# Editing a minibinder against proteasome assembly chaperone 3

The starting design is a 69-residue minibinder that lays its first helix across a helical face of proteasome assembly chaperone 3 from Mucoromycotina, while its second helix runs beside a target loop. All structures and binding effects here are computed, not measured.

The target sequence, which may be one domain of the protein: MTSNNEKFPVTNKQAARIVQGLHTEVLVSGFKDKIFVVVTQYGRIGSLINTTFDIPPNLARSPSTVPTTSKFLMNSAATELSDLYLLYAASVSRAIATSNPRESRPVVLGIALKDTGDIQKRKELYENIMEMIRDTIA

The starting binder: MIRYNVDGYNFNFEAENEEELYEKAKELADLLERILKRYGGFISEEEYQVHLEYKEAAKKVIKELEEKQ

A model of the two together, with the target as the first chain:
């Protein structure tokens, strides 16, 4: 039994799945001042992206469309992969807003994916990860 | 930090003046254009439309700043 999550004043939810032959983990941790999400295929955090809601999600046309601003905090890649990671950050944040339209905390995403460069594999992985995220926060 | 509202969207820029705002708006428009071209097929039609609206709003900021010159 891990004790580390029990020592934080947080809610913790997690899931794991094999995606494309790789152990894929999602962790969603709520803190007082932020929500921390980890999406990893390496067992480590990888890149860190902060996303803020530009307006309260319950004031958007729908929470799933709330405007957001995403910015790398560490380990950005100046490539098409970094654009994909920014898309993940926005999508994860909107999934959280859909689950709780009164959510106002920024969402910090740690993301580390094994990338093959193949667009169809990237899409399949994205769909699996977002399904995992939606299931985990539900 | 400068907030700039276009068509109901608030843009949250780390800019101290209009020159920096212009560059940040261009960076945002370029980012959203790349995301839509490369990964637009990953997301729902609703999410796609949101990104498109943000891109167009950023372009309006760019146009407004260019017209002041």
């Amino acid at each position: 039994m891990t004790s580390n999550n029990e020592k934080f004043p947080v809610t913790n939810k997690q899931a794991a799945r094999i995606v494309q032959g790789l152990h894929t983990e999602v962790l969603v941790s709520g803190f007082k001042d932020k929500i921390f999400v980890v999406v990893t295929q390496y067992g480590r955090i990888g890149s860190l992206i902060n996303t803020t809601f530009d307006i309260p999600p319950n004031l958007a046309r729908s929470p799933s469309t709330v405007p957001t601003t995403s910015k790398f905090l560490m380990n950005s890649a100046a490539t098409e992969l970094s654009d994909l990671y920014l898309l993940y950050a926005a999508s994860v944040s909107r999934a959280i807003a859909t689950s709780n339209p009164r959510e106002s905390r920024p969402v910090v995403l740690g993301i580390a994916l094994k990338d093959t460069g193949d667009i169809q594999k990237r899409k399949e992985l994205y769909e699996n990860i977002m399904e995992m995220i939606r299931d985990t926060i539900a | 930090m400068i907030r700039y509202n276009v068509d109901g969207y608030n843009f949250n820029f780390e800019a101290e003046n209009e020159e920096e705002l212009y560059e940040k708006a261009k960076e945002l428009a370029d980012l959203l254009e790349r995301i839509l071209k490369r990964y637009g097929g990953f997301i729902s039609e609703e999410e796609y439309q949101v990104h498109l609206e943000y891109k167009e709003a950023a372009k309006k900021v760019i146009k407004e700043l260019e017209e002041k010159q």

At the centre, binder Tyr39, Phe42 and Ile43 cover a largely hydrophobic patch around target Leu84, Leu87, Ile119 and Tyr126. Next to them, binder Arg34 and Arg38 form salt bridges with target Asp83. Each variant edits the best binder so far, called the template.

1. Q: What does Asn12Thr do to binding?
A: It impairs predicted binding. Binder Asn12, in a loop, only grazes target Thr52, Asp54 and Thr69, and threonine keeps no lasting contact. Binder Phe11 gains contact with target Pro67, while binder Glu14 loses its salt bridge to target Lys71. These shifts do not clearly explain the drop.

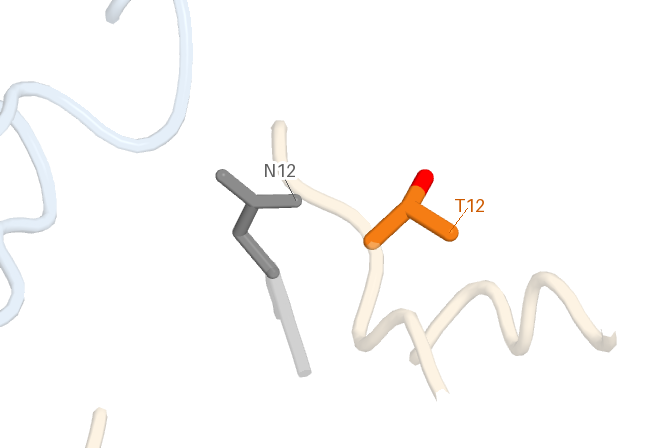
Asn12Thr, with the old side chain gray and the new one orange; target residues, blue in other close-ups, are too distant to appear. Dashes in these pictures mark polar contacts in a single prediction; some don't hold up in repeat predictions, and the text doesn't count them.

2. Q: How does Phe42Asp affect affinity for the target?
A: It lowers predicted affinity sharply. On the binder's first helix, Phe42 nestles among target Leu84, Ile119, Arg122, Lys123 and Tyr126. With aspartate, the binder cannot be placed reliably. A short, charged side chain probably cannot replace the ring's broad nonpolar surface, even with positive residues nearby.

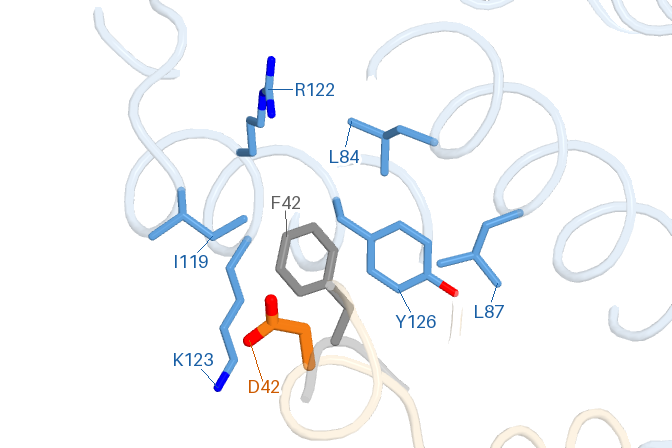
Phe42Asp overlaid on the template's pose, among target Leu84, Leu87, Ile119, Arg122, Lys123 and Tyr126.

3. Q: Does Ile43Met/His51Tyr raise binding?
A: It doesn't; predicted binding falls steeply. Binder Ile43, in the loop between the helices, rests against target Leu87 and Tyr126, and binder His51, on the second helix, skims target Leu87 and Arg94. The variant has no trustworthy bound arrangement. The longer side chains may crowd this area, but neither edit can be singled out.

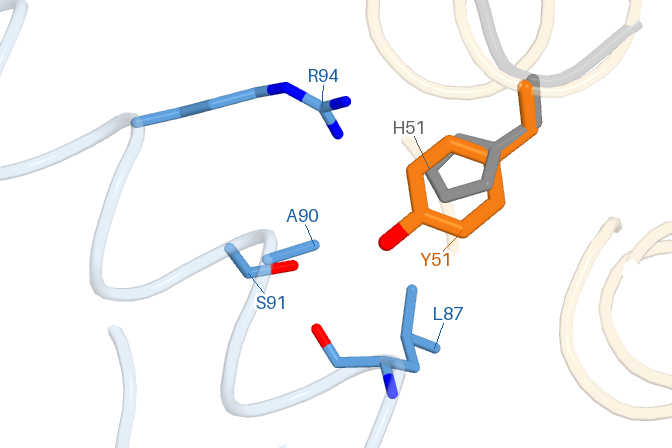
His51Tyr overlaid on the template's pose, beside target Leu87, Ala90, Ser91 and Arg94.

4. Q: What does Tyr9Arg do to binding?
A: It leaves modelled binding about the same. Binder Tyr9, in a loop, leans on target Pro67, whereas arginine sits near the like charge of target Arg61. The salt bridge to target Lys71 also goes. Binder Phe11 now meets target Pro67 and binder His51 hydrogen-bonds to target Arg94, which may compensate.

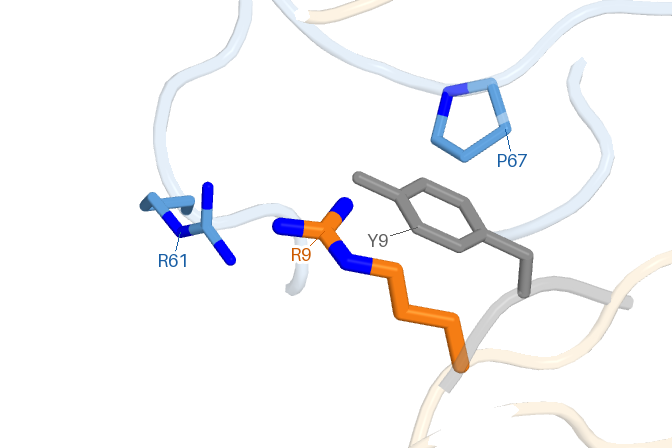
Tyr9Arg with target Arg61 and Pro67.

5. Q: What happens to affinity with Gly41Asp?
A: Predicted affinity hardly moves. At the end of the binder's first helix, Gly41 hydrogen-bonds through its backbone to target Lys123. Aspartate forms a salt bridge with that lysine instead, and the bridge to target Lys71 is lost. Trading one polar link for another seems to add little.

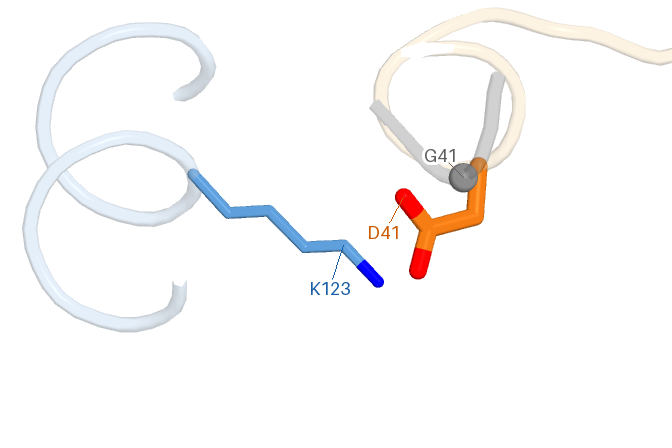
Gly41Asp with target Lys123.

6. Q: Does Arg38Lys/Ala58Ser strengthen binding?
A: It doesn't; computed binding weakens. Binder Arg38, on the first helix, lies against target Glu80 and pairs with target Asp83. Lysine loses these contacts and sits near the positive target Arg122. Binder position 58, on the second helix, stays off the interface. As in variant 1, contact with target Pro67 grows and the Lys71 bridge goes. Losing arginine's reach is the likelier cause, though the edits are not tested separately.

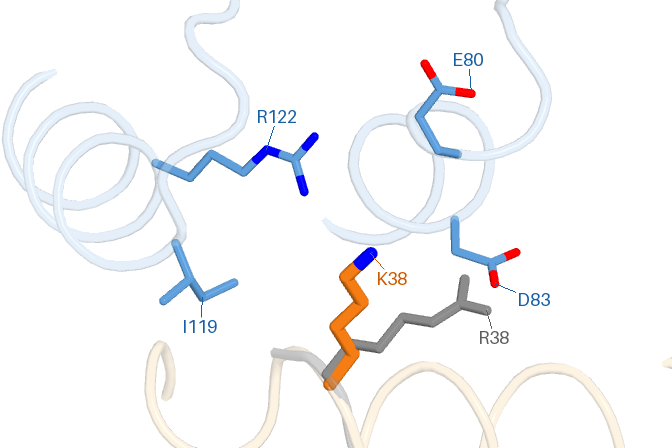
Arg38Lys with target Glu80, Asp83, Ile119 and Arg122.

7. Q: What does Leu31Trp do to binding?
A: It leaves predicted binding essentially unchanged. Binder Leu31, on the first helix, touches target Asp83 and Leu86. Tryptophan keeps these, reaches target Leu87 and hydrogen-bonds to the target's Asp83 backbone. Other contacts reshuffle, with gains at target Arg61 and Pro67, while binder Tyr39 leaves target Asp83 and the bridge to target Lys71 breaks. The changes may simply cancel.

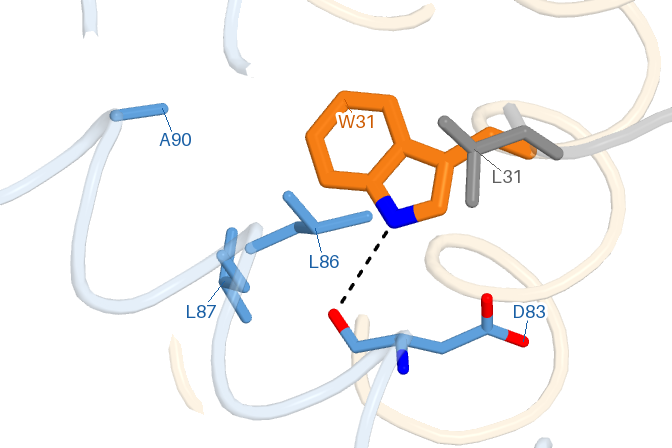
Leu31Trp with target Asp83, Leu86, Leu87 and Ala90.

8. Q: How does Phe42Gln affect affinity?
A: It greatly lowers expected affinity. The ring that lies between target Leu84, Ile119 and Tyr126 is gone, and no dependable placement emerges. Glutamine is neutral, so aspartate's charge is probably not the whole story in variant 2. Both results suggest a need for hydrophobic bulk.

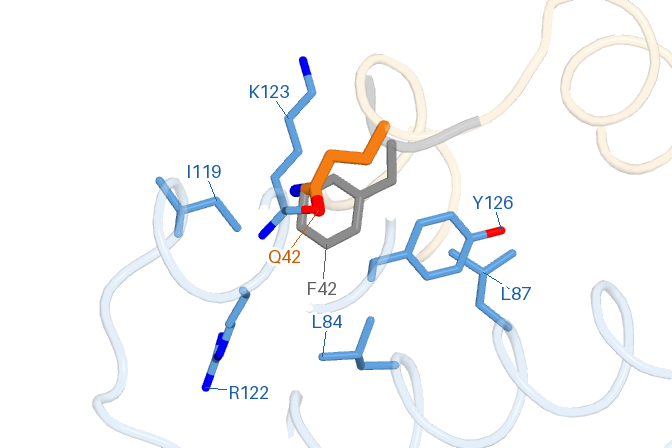
Phe42Gln overlaid on the template's pose, among target Leu84, Leu87, Ile119, Arg122, Lys123 and Tyr126.

9. Q: Does Asn12Leu/Arg34Glu raise binding?
A: It doesn't; predicted binding is far weaker. Binder Asn12 makes only glancing contact in the template, but binder Arg34, on the first helix, pairs with target Asp83. The variant's position on the target is uncertain. Glutamate plausibly turns that attraction into repulsion, although the leucine may contribute too.

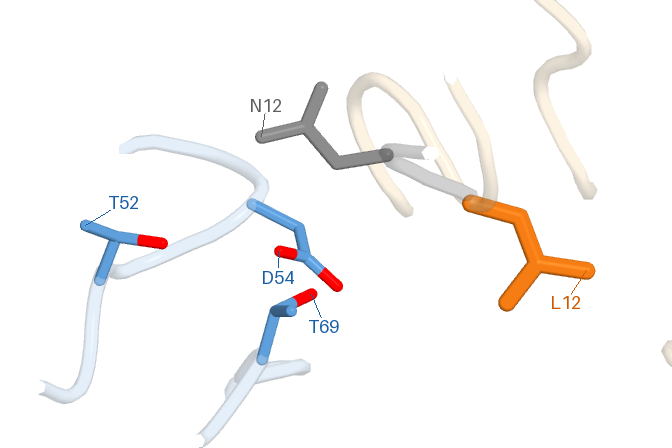
Asn12Leu overlaid on the template's pose, near target Thr52, Asp54 and Thr69.

10. Q: What does Ile35Gln do to binding?
A: It enhances predicted binding. Binder Ile35, on the first helix, touches target Leu87. Glutamine instead lies against target Asp83 and hydrogen-bonds to its backbone. A slender side chain with a polar tip seems to suit this border between hydrophobic and charged surface. This variant becomes the template, carrying Ile35Gln forward.

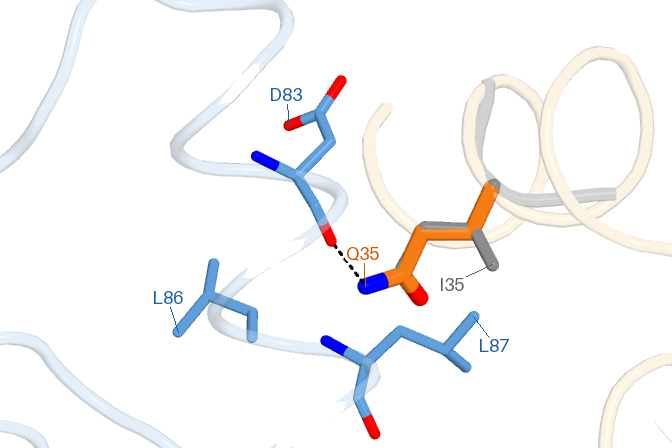
Ile35Gln with target Asp83, Leu86 and Leu87.

11. Q: What happens to affinity with Asn10Phe/Leu28Gln?
A: Computed affinity stays about level with the new template. Binder Asn10, in a loop, brushes target Asp54 and Ile55, and phenylalanine settles against them more fully. Binder position 28, on the first helix, has no stable target contact either way. The extra packing at the rim brings no evident gain in this pairing.

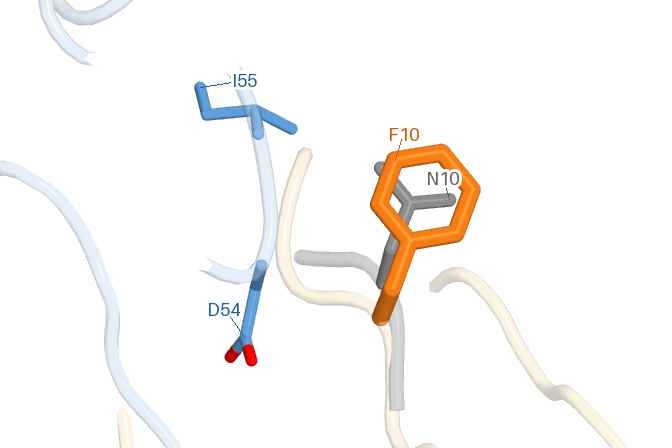
Asn10Phe with target Asp54 and Ile55.

12. Q: Does Asn10Pro/Ala57Gly strengthen binding?
A: It doesn't; predicted binding is flat. Proline makes firmer contact with target Ile55 than asparagine does, while binder position 57, on the second helix, remains off the interface. Binder Tyr54 trades a hydrogen bond to target Asp54 for one to the target's Thr65 backbone, and binder Glu14 leaves target Lys71. This edge appears to tolerate rearrangement.

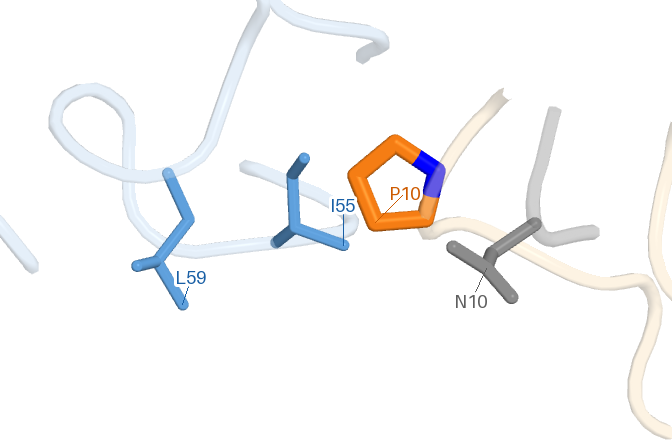
Asn10Pro with target Ile55 and Leu59, the template overlaid on the variant's pose.

13. Q: What does Ile43Val do to binding?
A: It leaves modelled binding much as it is. Valine preserves isoleucine's contacts with target Leu87 and Tyr126, though binder Glu14 loses some contact with target Lys71. A slightly smaller branched hydrophobe apparently does the same job.

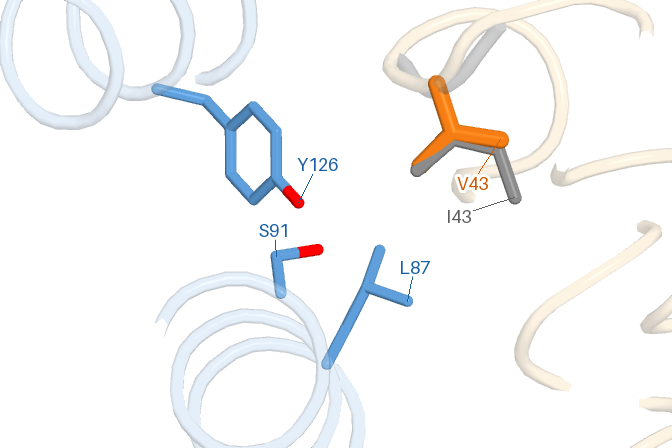
Ile43Val with target Leu87, Ser91 and Tyr126.

14. Q: How does Gln35Tyr affect affinity?
A: It lowers predicted affinity by a wide margin. Binder Gln35 hydrogen-bonds to the backbone of target Asp83, and with tyrosine no convincing complex forms in the model. A site that accepts isoleucine and glutamine may lack room for a rigid ring.

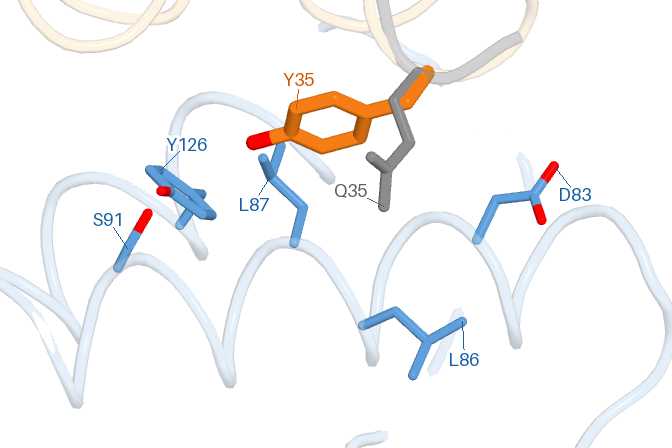
Gln35Tyr overlaid on the template's pose, near target Asp83, Leu86, Leu87, Ser91 and Tyr126.

15. Q: Does Tyr54His/Ile62Val raise binding?
A: It does, in the prediction. Both edits sit on the binder's second helix. Tyr54 touches target Pro67 and hydrogen-bonds to target Asp54 and the Thr68 backbone, whereas histidine only grazes that threonine. Binder position 62 has no lasting target contact before or after. Binder Asn12 now lies against target Asp54 and bonds to it through its own backbone, binder Phe11 replaces Tyr9 against target Pro67, and binder Glu14 leaves target Lys71. The smaller ring may let the binder's loop settle closer, but neither edit is isolated. Both join the template.

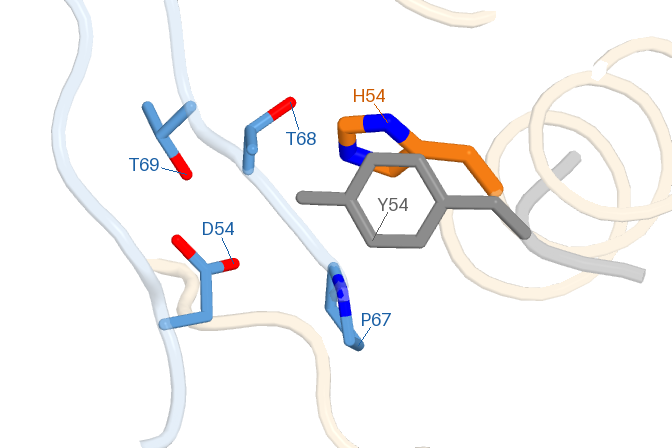
Tyr54His with target Asp54, Pro67, Thr68 and Thr69.

16. Q: What does Tyr39His do to binding?
A: It severely impairs predicted binding. Binder Tyr39, on the first helix, contacts target Asp83, Leu84, Leu87 and Ile119, and hydrogen-bonds to the target's Arg122 and Glu80 backbone. Histidine keeps only the leucines, probably because it is too short to span the site. The binder loop's new contacts with target Asp54 and Pro67 also vanish, and although binder Leu31 gains contact with target Asp83, binder Lys24 approaches the like charge of target Lys71.

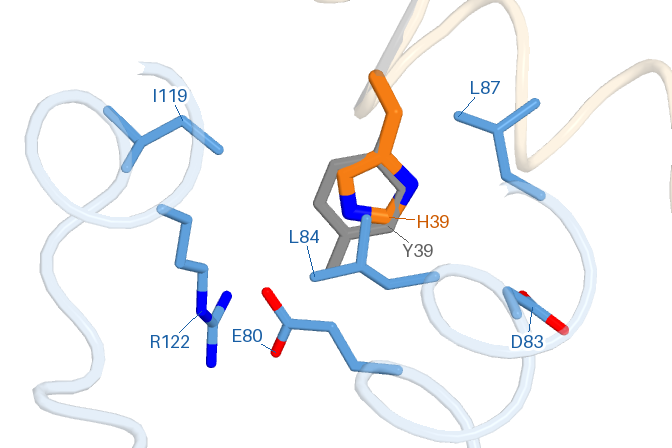
Tyr39His with target Glu80, Asp83, Leu84, Leu87, Ile119 and Arg122.

The best design is variant 15, which carries Ile35Gln/Tyr54His/Ile62Val. It has a confidently modelled interface and is predicted to bind far better than the start.

Its sequence: MIRYNVDGYNFNFEAENEEELYEKAKELADLLERQLKRYGGFISEEEYQVHLEHKEAAKKVVKELEEKQ

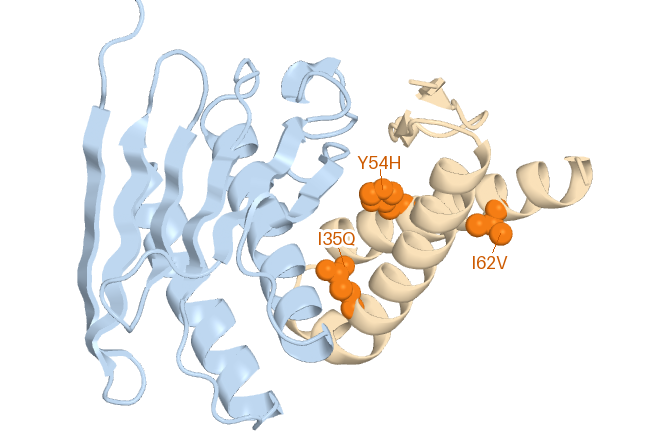
The final complex, with the target pale blue, the binder pale orange and the side chains that differ from the start as orange spheres.

What does this target want from a binder? The predictions favor an aromatic centre over the target's Leu84, Leu87, Ile119 and Tyr126: binder Phe42 for hydrophobic bulk, Tyr39 for both packing and hydrogen bonds, and isoleucine or valine at 43. Around target Asp83, they favor arginines at binder positions 34 and 38 and a glutamine at 35 that reaches the target backbone. On the binder's second helix, they favor His54 and Val62 as a pair.

Binder positions 9, 10, 31 and 41 accept the substitutions tried with little predicted effect, and the salt bridge to target Lys71 looks dispensable. The predictions argue against polar residues at binder position 42, a shorter ring at 39, a bulky ring at 35 and threonine at 12. With less certainty, because the edits come in pairs, they also argue against glutamate at 34, lysine at 38, and methionine at 43 together with tyrosine at 51.